# Reading the interface between a minibinder and a Lar family protein

The starting design is an 89-residue helical minibinder, modelled against a Lar family restriction alleviation protein from Betaproteobacteria.

Target sequence, possibly one domain of the protein: MLNSRPYQSKPSTNDSEPQPCPKCGSKPEVTKAGSNRCWVQCSKFGKNGNCSAISQQGTTKKEAIVLWNKLK

Starting design: SNPSDITDEELDEYVSKAADEAFAANGGGKSPEARVKINKEIARRVFAKFGLKDEELLEWVMNEDVKGMSKKQIMGLVRNFAREAIAAQ

Predicted complex (target, then binder):
Amino acid sequence: MLNSRPYQSKPSTNDSEPQPCPKCGSKPEVTKAGSNRCWVQCSKFGKNGNCSAISQQGTTKKEAIVLWNKLK
Amino acid sequence: SNPSDITDEELDEYVSKAADEAFAANGGGKSPEARVKINKEIARRVFAKFGLKDEELLEWVMNEDVKGMSKKQIMGLVRNFAREAIAAQ
């Protein structure tokens, strides 16, 4: 029998909680375009904050967050 | 494979400039229809500025549904498509 787990913690469990921006520490923003394009970008992206942190695109929010959380 | 000397700073700076101008010209992007126009203007300007010749990718980004997107999200969209076009050349 598998151990009972009221919470499920996946091995790569960053799909619902994007990390703070690894470049500047600002809040991340999950962004969607159309039905199958998602990415995460720094809340200071492309403006006075001079942050360029942005993830590759995924097809779902979960994938986008995983891609964002792999950024260092 | 040619000149990918375009830095992220240079790209992000111009995307921001093009976005500021397009939003100002279109009532601050208050309506969803204005944001559709704004996205097309930004994408066209960015691709032209950096000599990006990928017509398929340009058409793709210009036709993205941006009605529910903020200014920063539209900038990120165009930036991601431009980076893809740069990598493909």

All structures and binding effects described here are computed, not measured.

Helix 4 of the binder makes most of the starting contacts. Its Lys72 hydrogen-bonds to target Gln41 and Ser43, while its Leu77, Arg79, Asn80 and Phe81 rest against target Trp39, Phe45, Ile54 and Arg37, respectively. Binder Trp60 and Glu64 also meet that arginine. Each step mutates the binder and is compared with the parent sequence, the best design up to that point.

## Step 1: F81L and E84S

Together, F81L and E84S are computed to be unfavorable. In the parent's helix 4, Phe81 lies against target Arg37 and Glu84 grazes target Gln57. The variant cannot be placed reliably on the target. Losing an aromatic face beside the arginine may matter, but neither mutation is tested alone.

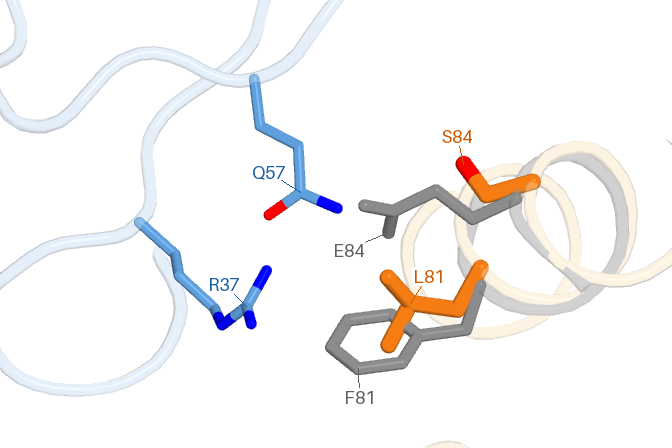
F81L and E84S overlaid on the parent's pose near target Arg37 and Gln57, with old side chains gray, new ones orange and target residues blue. Only one of the repeated predictions is pictured each time, with dashes for its possible hydrogen bonds; the description keeps to bonds found in a majority of the models.

## Step 2: S16D and N80P

With S16D and N80P, predicted affinity falls. Binder Ser16, in helix 1, lightly touches target Gly46 and Lys47, and binder Asn80 sits against target Ile54 and Gln57. No dependable binding arrangement emerges. Proline lacks a backbone NH and could distort helix 4, though the aspartate may also contribute.

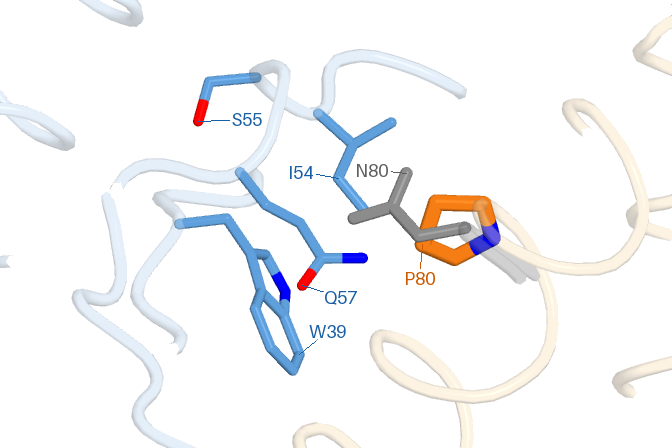
N80P superimposed on the parent's pose, beside target Trp39, Ile54, Ser55 and Gln57.

## Step 3: K72H and M75Q

The pair K72H and M75Q is disfavored by the calculation. In helix 4, Lys72 bonds through its backbone to target Gln41 and also reaches the backbone of target Ser43, while binder Met75 leans on target Gly46. The variant's placement is uncertain. Histidine may lack lysine's reach, and glutamine may pack less well than methionine.

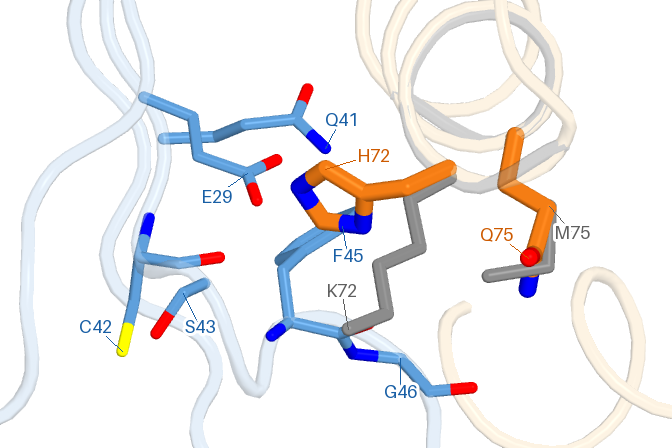
K72H and M75Q laid onto the parent's pose near target Gln41, Ser43, Phe45 and Gly46.

## Step 4: N80D

N80D alone decreases predicted affinity. Aspartate is about the size of the asparagine that meets target Ile54 and Gln57, yet the variant has no convincing docked position. The likely problem is chemical: a neutral hydrogen-bond donor becomes a charged group that is costly to bury.

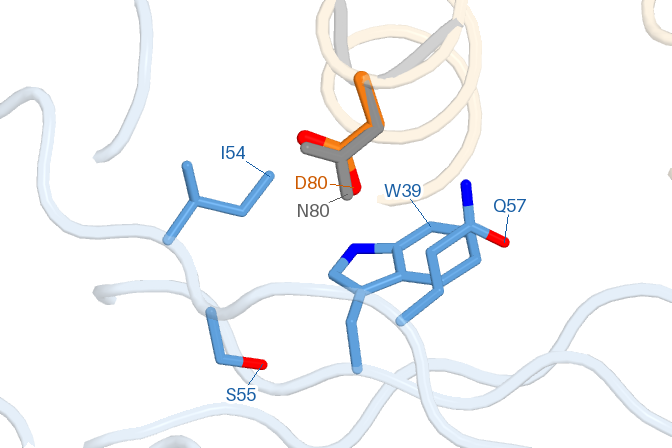
N80D overlaid on the parent's pose among target Trp39, Ile54, Ser55 and Gln57.

## Step 5: M69K and K71V

Combining M69K with K71V is computed to be unfavorable, so the starting design remains the parent sequence. Binder loop residue Met69 skims target Thr31, Lys32 and Trp39, and Lys71 in helix 4 has no lasting partner. These sparse contacts do not explain the result, and the variant's own are unresolved.

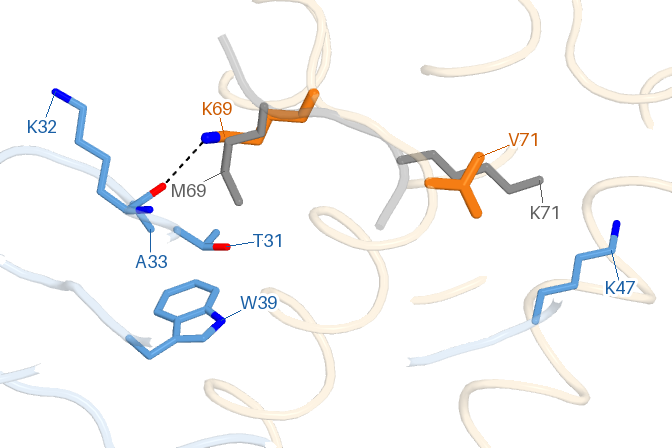
M69K and K71V with target Thr31, Lys32, Trp39 and Lys47.

## Step 6: K17D and W60E

With K17D and W60E, predicted affinity rises sharply, and both enter the parent sequence. In helix 1, Lys17 has no stable target contact, whereas Asp17 forms a salt bridge with target Lys47. In helix 3, Trp60 rests on target Arg37, whereas Glu60 pairs with its charge. Binder Gln73 also gains a hydrogen bond to target Thr31. Complementing two positive target residues plausibly explains the gain, although each mutation's share is unknown.

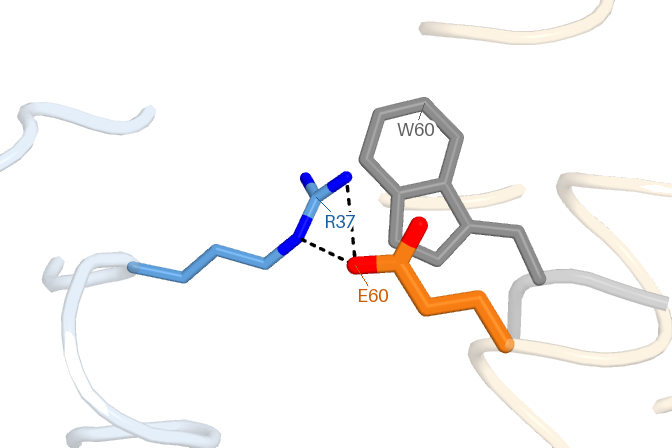
W60E beside target Arg37.

## Step 7: G76W

G76W is strongly disfavored by the calculation. Gly76, in helix 4, lies just within reach of target Trp39, Gln41, Phe45 and Ile54. Having no side chain probably lets the helix approach closely. Tryptophan would crowd that space, consistent with the lack of a reliable model of the complex.

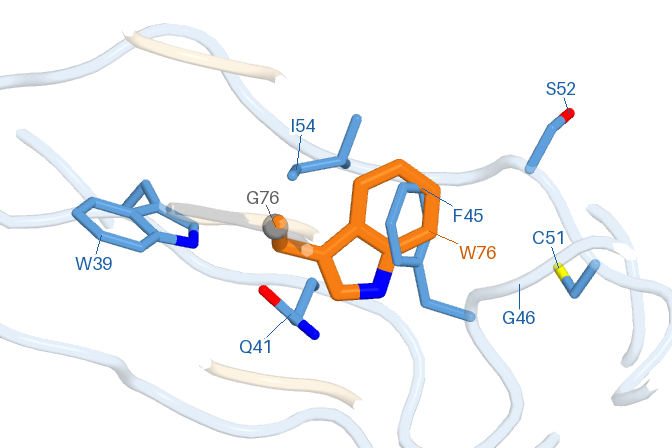
G76W laid onto the parent's pose among target Trp39, Gln41, Phe45 and Ile54.

## Step 8: E13Y and E64Y

After E13Y and E64Y, predicted affinity falls steeply. Glu13 in helix 1 brushes target Lys47, while binder loop residue Glu64 contacts target Ala33 and bonds to the backbone of target Gly34. The tyrosines' contacts cannot be assigned. Added bulk or the loss of negative charge facing a basic surface could be responsible.

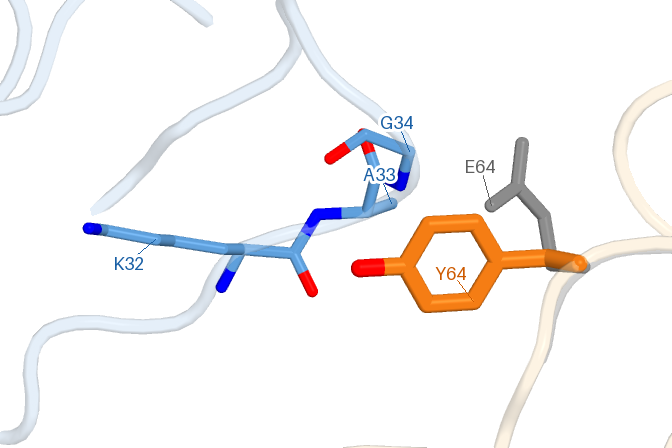
E64Y superimposed on the parent's pose near target Lys32, Ala33 and Gly34.

## Step 9: M69L and F81Y

M69L with F81Y is computed to be highly unfavorable. Binder Met69 only grazes target Thr31 and Lys32, and binder Phe81 lies against target Arg37. Both changes are conservative, yet the variant cannot be docked with confidence. The parent's contacts offer no clear reason for so large an effect.

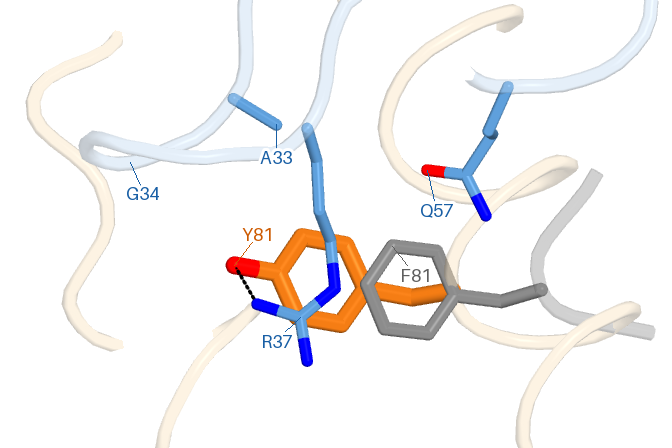
F81Y with target Ala33, Gly34, Arg37 and Gln57.

## Step 10: R79F

R79F increases predicted affinity and is carried forward. Both side chains reach from helix 4 to target Phe45 and Ile54, but an uncharged aromatic ring probably suits this hydrophobic patch better. Helix 1 also engages more closely: binder Asp12 meets target Gly46, and both Asp12 and binder Ser16 bond to the backbone of target Lys47. The hydrogen bond from binder Gln73 to target Thr31 is lost.

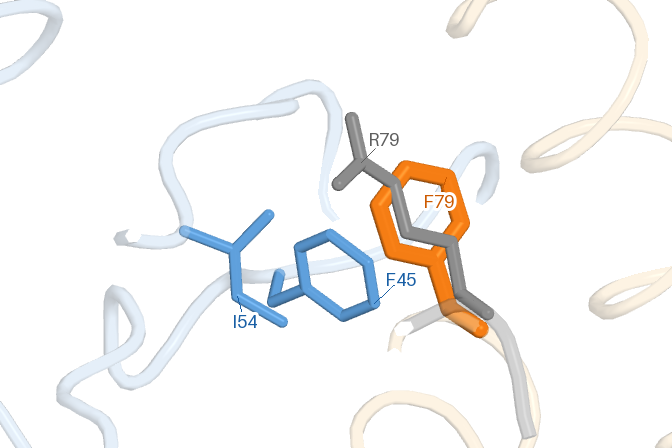
R79F beside target Phe45 and Ile54.

## Step 11: Q73E

With Q73E, predicted affinity decreases. Gln73 in helix 4 lightly contacts target Glu29, Val30, Thr31 and Gln41. The new glutamate settles against Thr31 but brings its charge near Glu29, suggesting repulsion. Binder Asp12 and Lys72 also lose their bonds to the target backbone at Lys47 and Phe45, respectively.

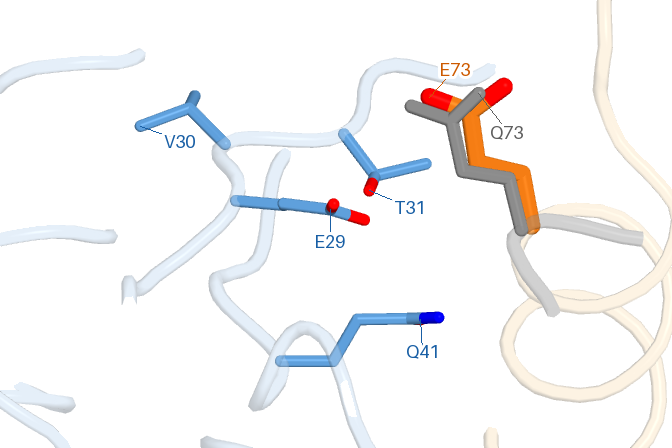
Q73E near target Glu29, Val30, Thr31 and Gln41.

## Step 12: Q73H

Q73H leaves predicted affinity about the same and is not retained. In place of glutamine's glancing contacts, histidine rests on target Thr31 and bonds to the backbone of target Lys32. Extra contacts thus need not bring a gain. Tolerance of histidine also supports charge as the trouble with glutamate here.

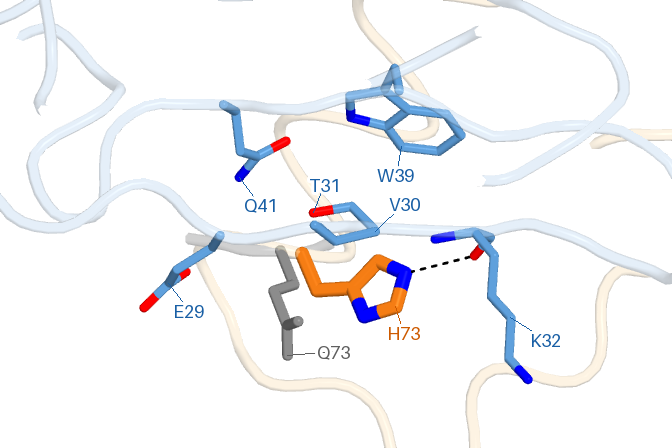
Q73H with target Glu29, Thr31, Lys32 and Trp39.

## Step 13: G76H and R83V

G76H and R83V together are heavily disfavored by the calculation, and the complex is left uncertain. Histidine adds a ring where binder Gly76 approaches target Trp39, Gln41, Phe45 and Ile54. Valine cannot reproduce the hydrogen bond from Arg83, also in helix 4, to the backbone of target Ser55. Crowding would agree with step 7, but either mutation could contribute.

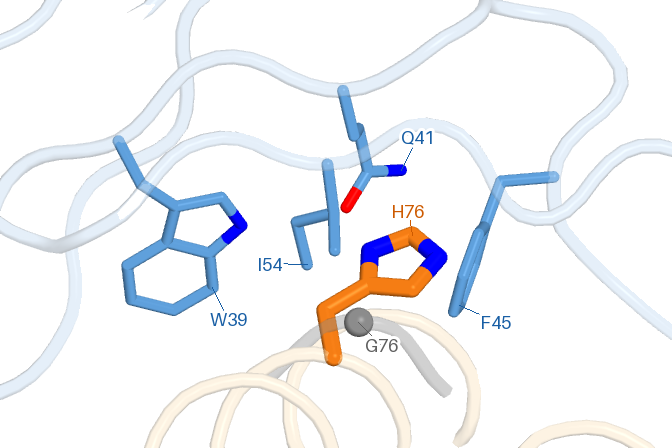
G76H among target Trp39, Gln41, Phe45 and Ile54.

## Step 14: Q73H and N80Y

When Q73H is paired with N80Y, predicted affinity falls sharply. Since Q73H alone is neutral, the evidence points to N80Y, at least in this combination. Binder Asn80 fits against target Trp39 and Gln57, where tyrosine may be too large, though no trustworthy model of the variant shows this.

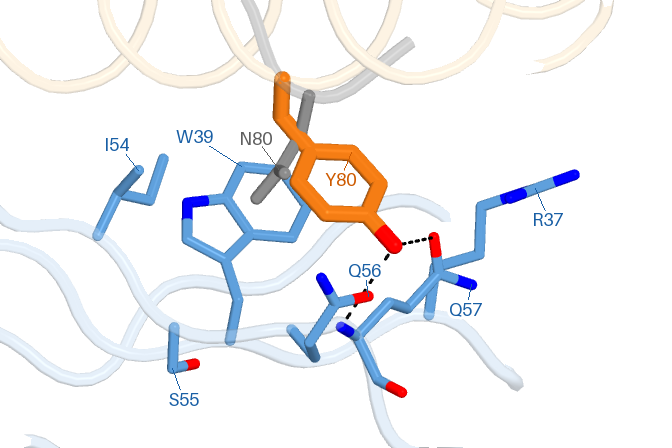
N80Y with target Trp39, Ile54, Ser55 and Gln57.

## Step 15: N80H

N80H is computed to be roughly neutral, so the parent sequence stands. Histidine keeps asparagine's contacts with target Trp39 and Gln57, adds target Ile54 and Gln56, and bonds to the backbone of target Ser55. Binder Arg83 loses its own bond there, perhaps offsetting the gain. A compact ring able to donate a hydrogen bond seems acceptable.

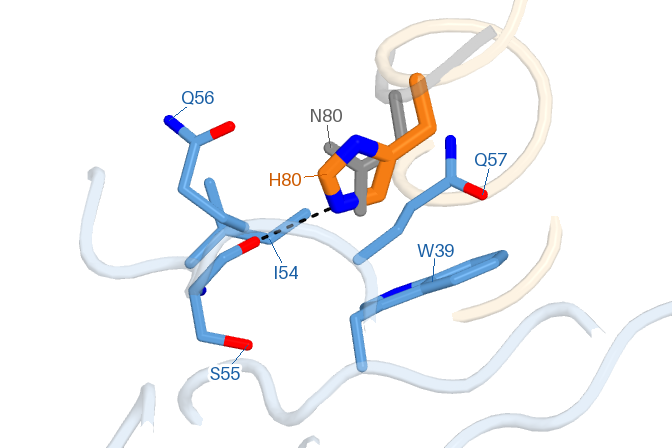
N80H among target Trp39, Ile54, Ser55, Gln56 and Gln57.

## Step 16: D12G and F81Q

With D12G and F81Q, predicted affinity hardly moves, and neither is kept. Glycine gives up binder Asp12's contacts with target Gly46 and Lys47, while glutamine replaces ring packing against target Arg37 with a hydrogen bond. That arginine switches its salt bridge from binder Glu84 to Glu64 and gains contact with binder Leu77. Binder Lys72 moves a bond from target Phe45 to Ser43. These exchanges may cancel out.

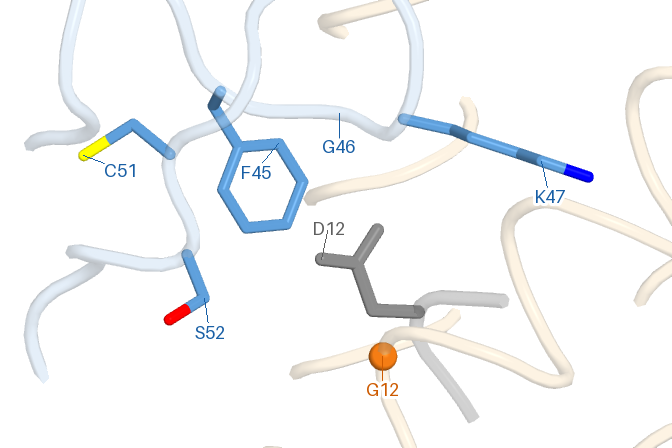
D12G near target Phe45, Gly46, Lys47 and Ser52.

## Step 17: D12L and E64N

D12L and E64N are favored by the calculation, and both join the parent sequence. Leu12 trades aspartate's contacts with target Gly46 and Lys47 for packing against target Phe45 and Ser52. Binder Asn64 stays beside target Ala33 but lacks glutamate's bond to target Gly34. Binder Met75 now meets Phe45 too, and binder Gln73 regains its bond to target Thr31. Better hydrophobic cover for Phe45 is a plausible cause, but the mutations are not separated.

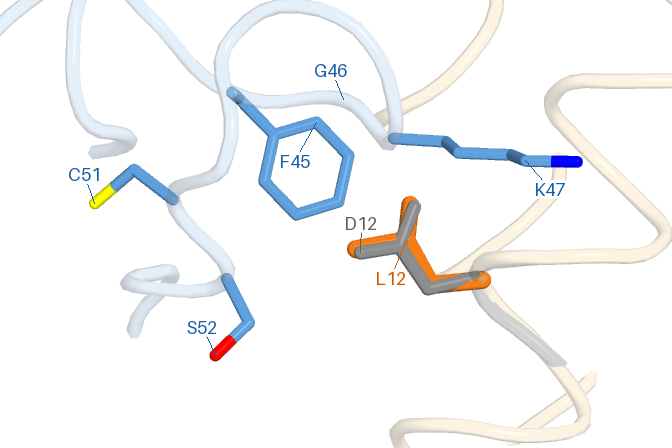
D12L beside target Phe45, Gly46, Lys47 and Ser52.

## Step 18: Q73T and N80L

With Q73T and N80L, predicted affinity decreases greatly. Threonine touches target Thr31 without glutamine's hydrogen bond. Leucine lies against target Trp39, Ile54 and Gln57, but asparagine's bonds to target Ser55 and Gln57 disappear. Among other shifts, binder Glu60 and Met75 lose packing against target Arg37 and Phe45, respectively. Lost hydrogen bonding at either mutated site may underlie the decline.

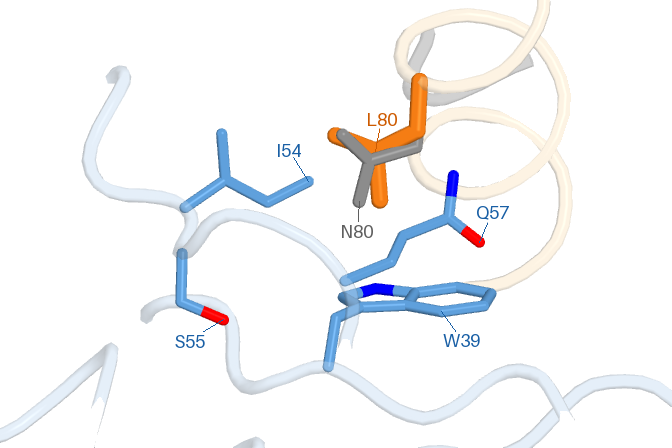
N80L with target Trp39, Ile54, Ser55 and Gln57.

## What this target wants from a binder

The best design overall comes from step 17. It carries D12L, K17D, W60E, E64N and R79F, and its predicted affinity is far above that of the start.

Final sequence: SNPSDITDEELLEYVSDAADEAFAANGGGKSPEARVKINKEIARRVFAKFGLKDEELLEEVMNNDVKGMSKKQIMGLVFNFAREAIAAQ

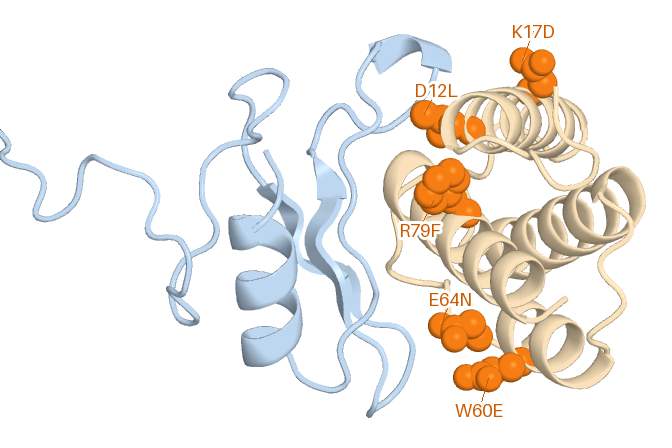
The whole final complex, with the target pale blue, the binder pale orange and side chains that differ from the start as orange spheres.

The predictions favor acidic partners for target Lys47 and Arg37. In the final model, binder Glu13 and Asp17 pair with the lysine, and binder Glu60 and Glu84 with the arginine. They also favor hydrophobic cover for target Phe45 and Ile54, supplied by binder Phe79, with binder Leu12 and Met75 joining at Phe45. Among the retained mutations, only R79F is tested alone.

Helix 4 carries most of the interface, including Lys72's hydrogen bonds and Leu77's contact with target Trp39. Along it, the calculations prefer glycine at 76, a compact hydrogen-bond donor such as asparagine or histidine at 80, and glutamine or histidine at 73. They argue against bulk at 76 and negative charge at 73 or 80. Proline, tyrosine and leucine at 80 also look best avoided, although each appears only alongside a second mutation.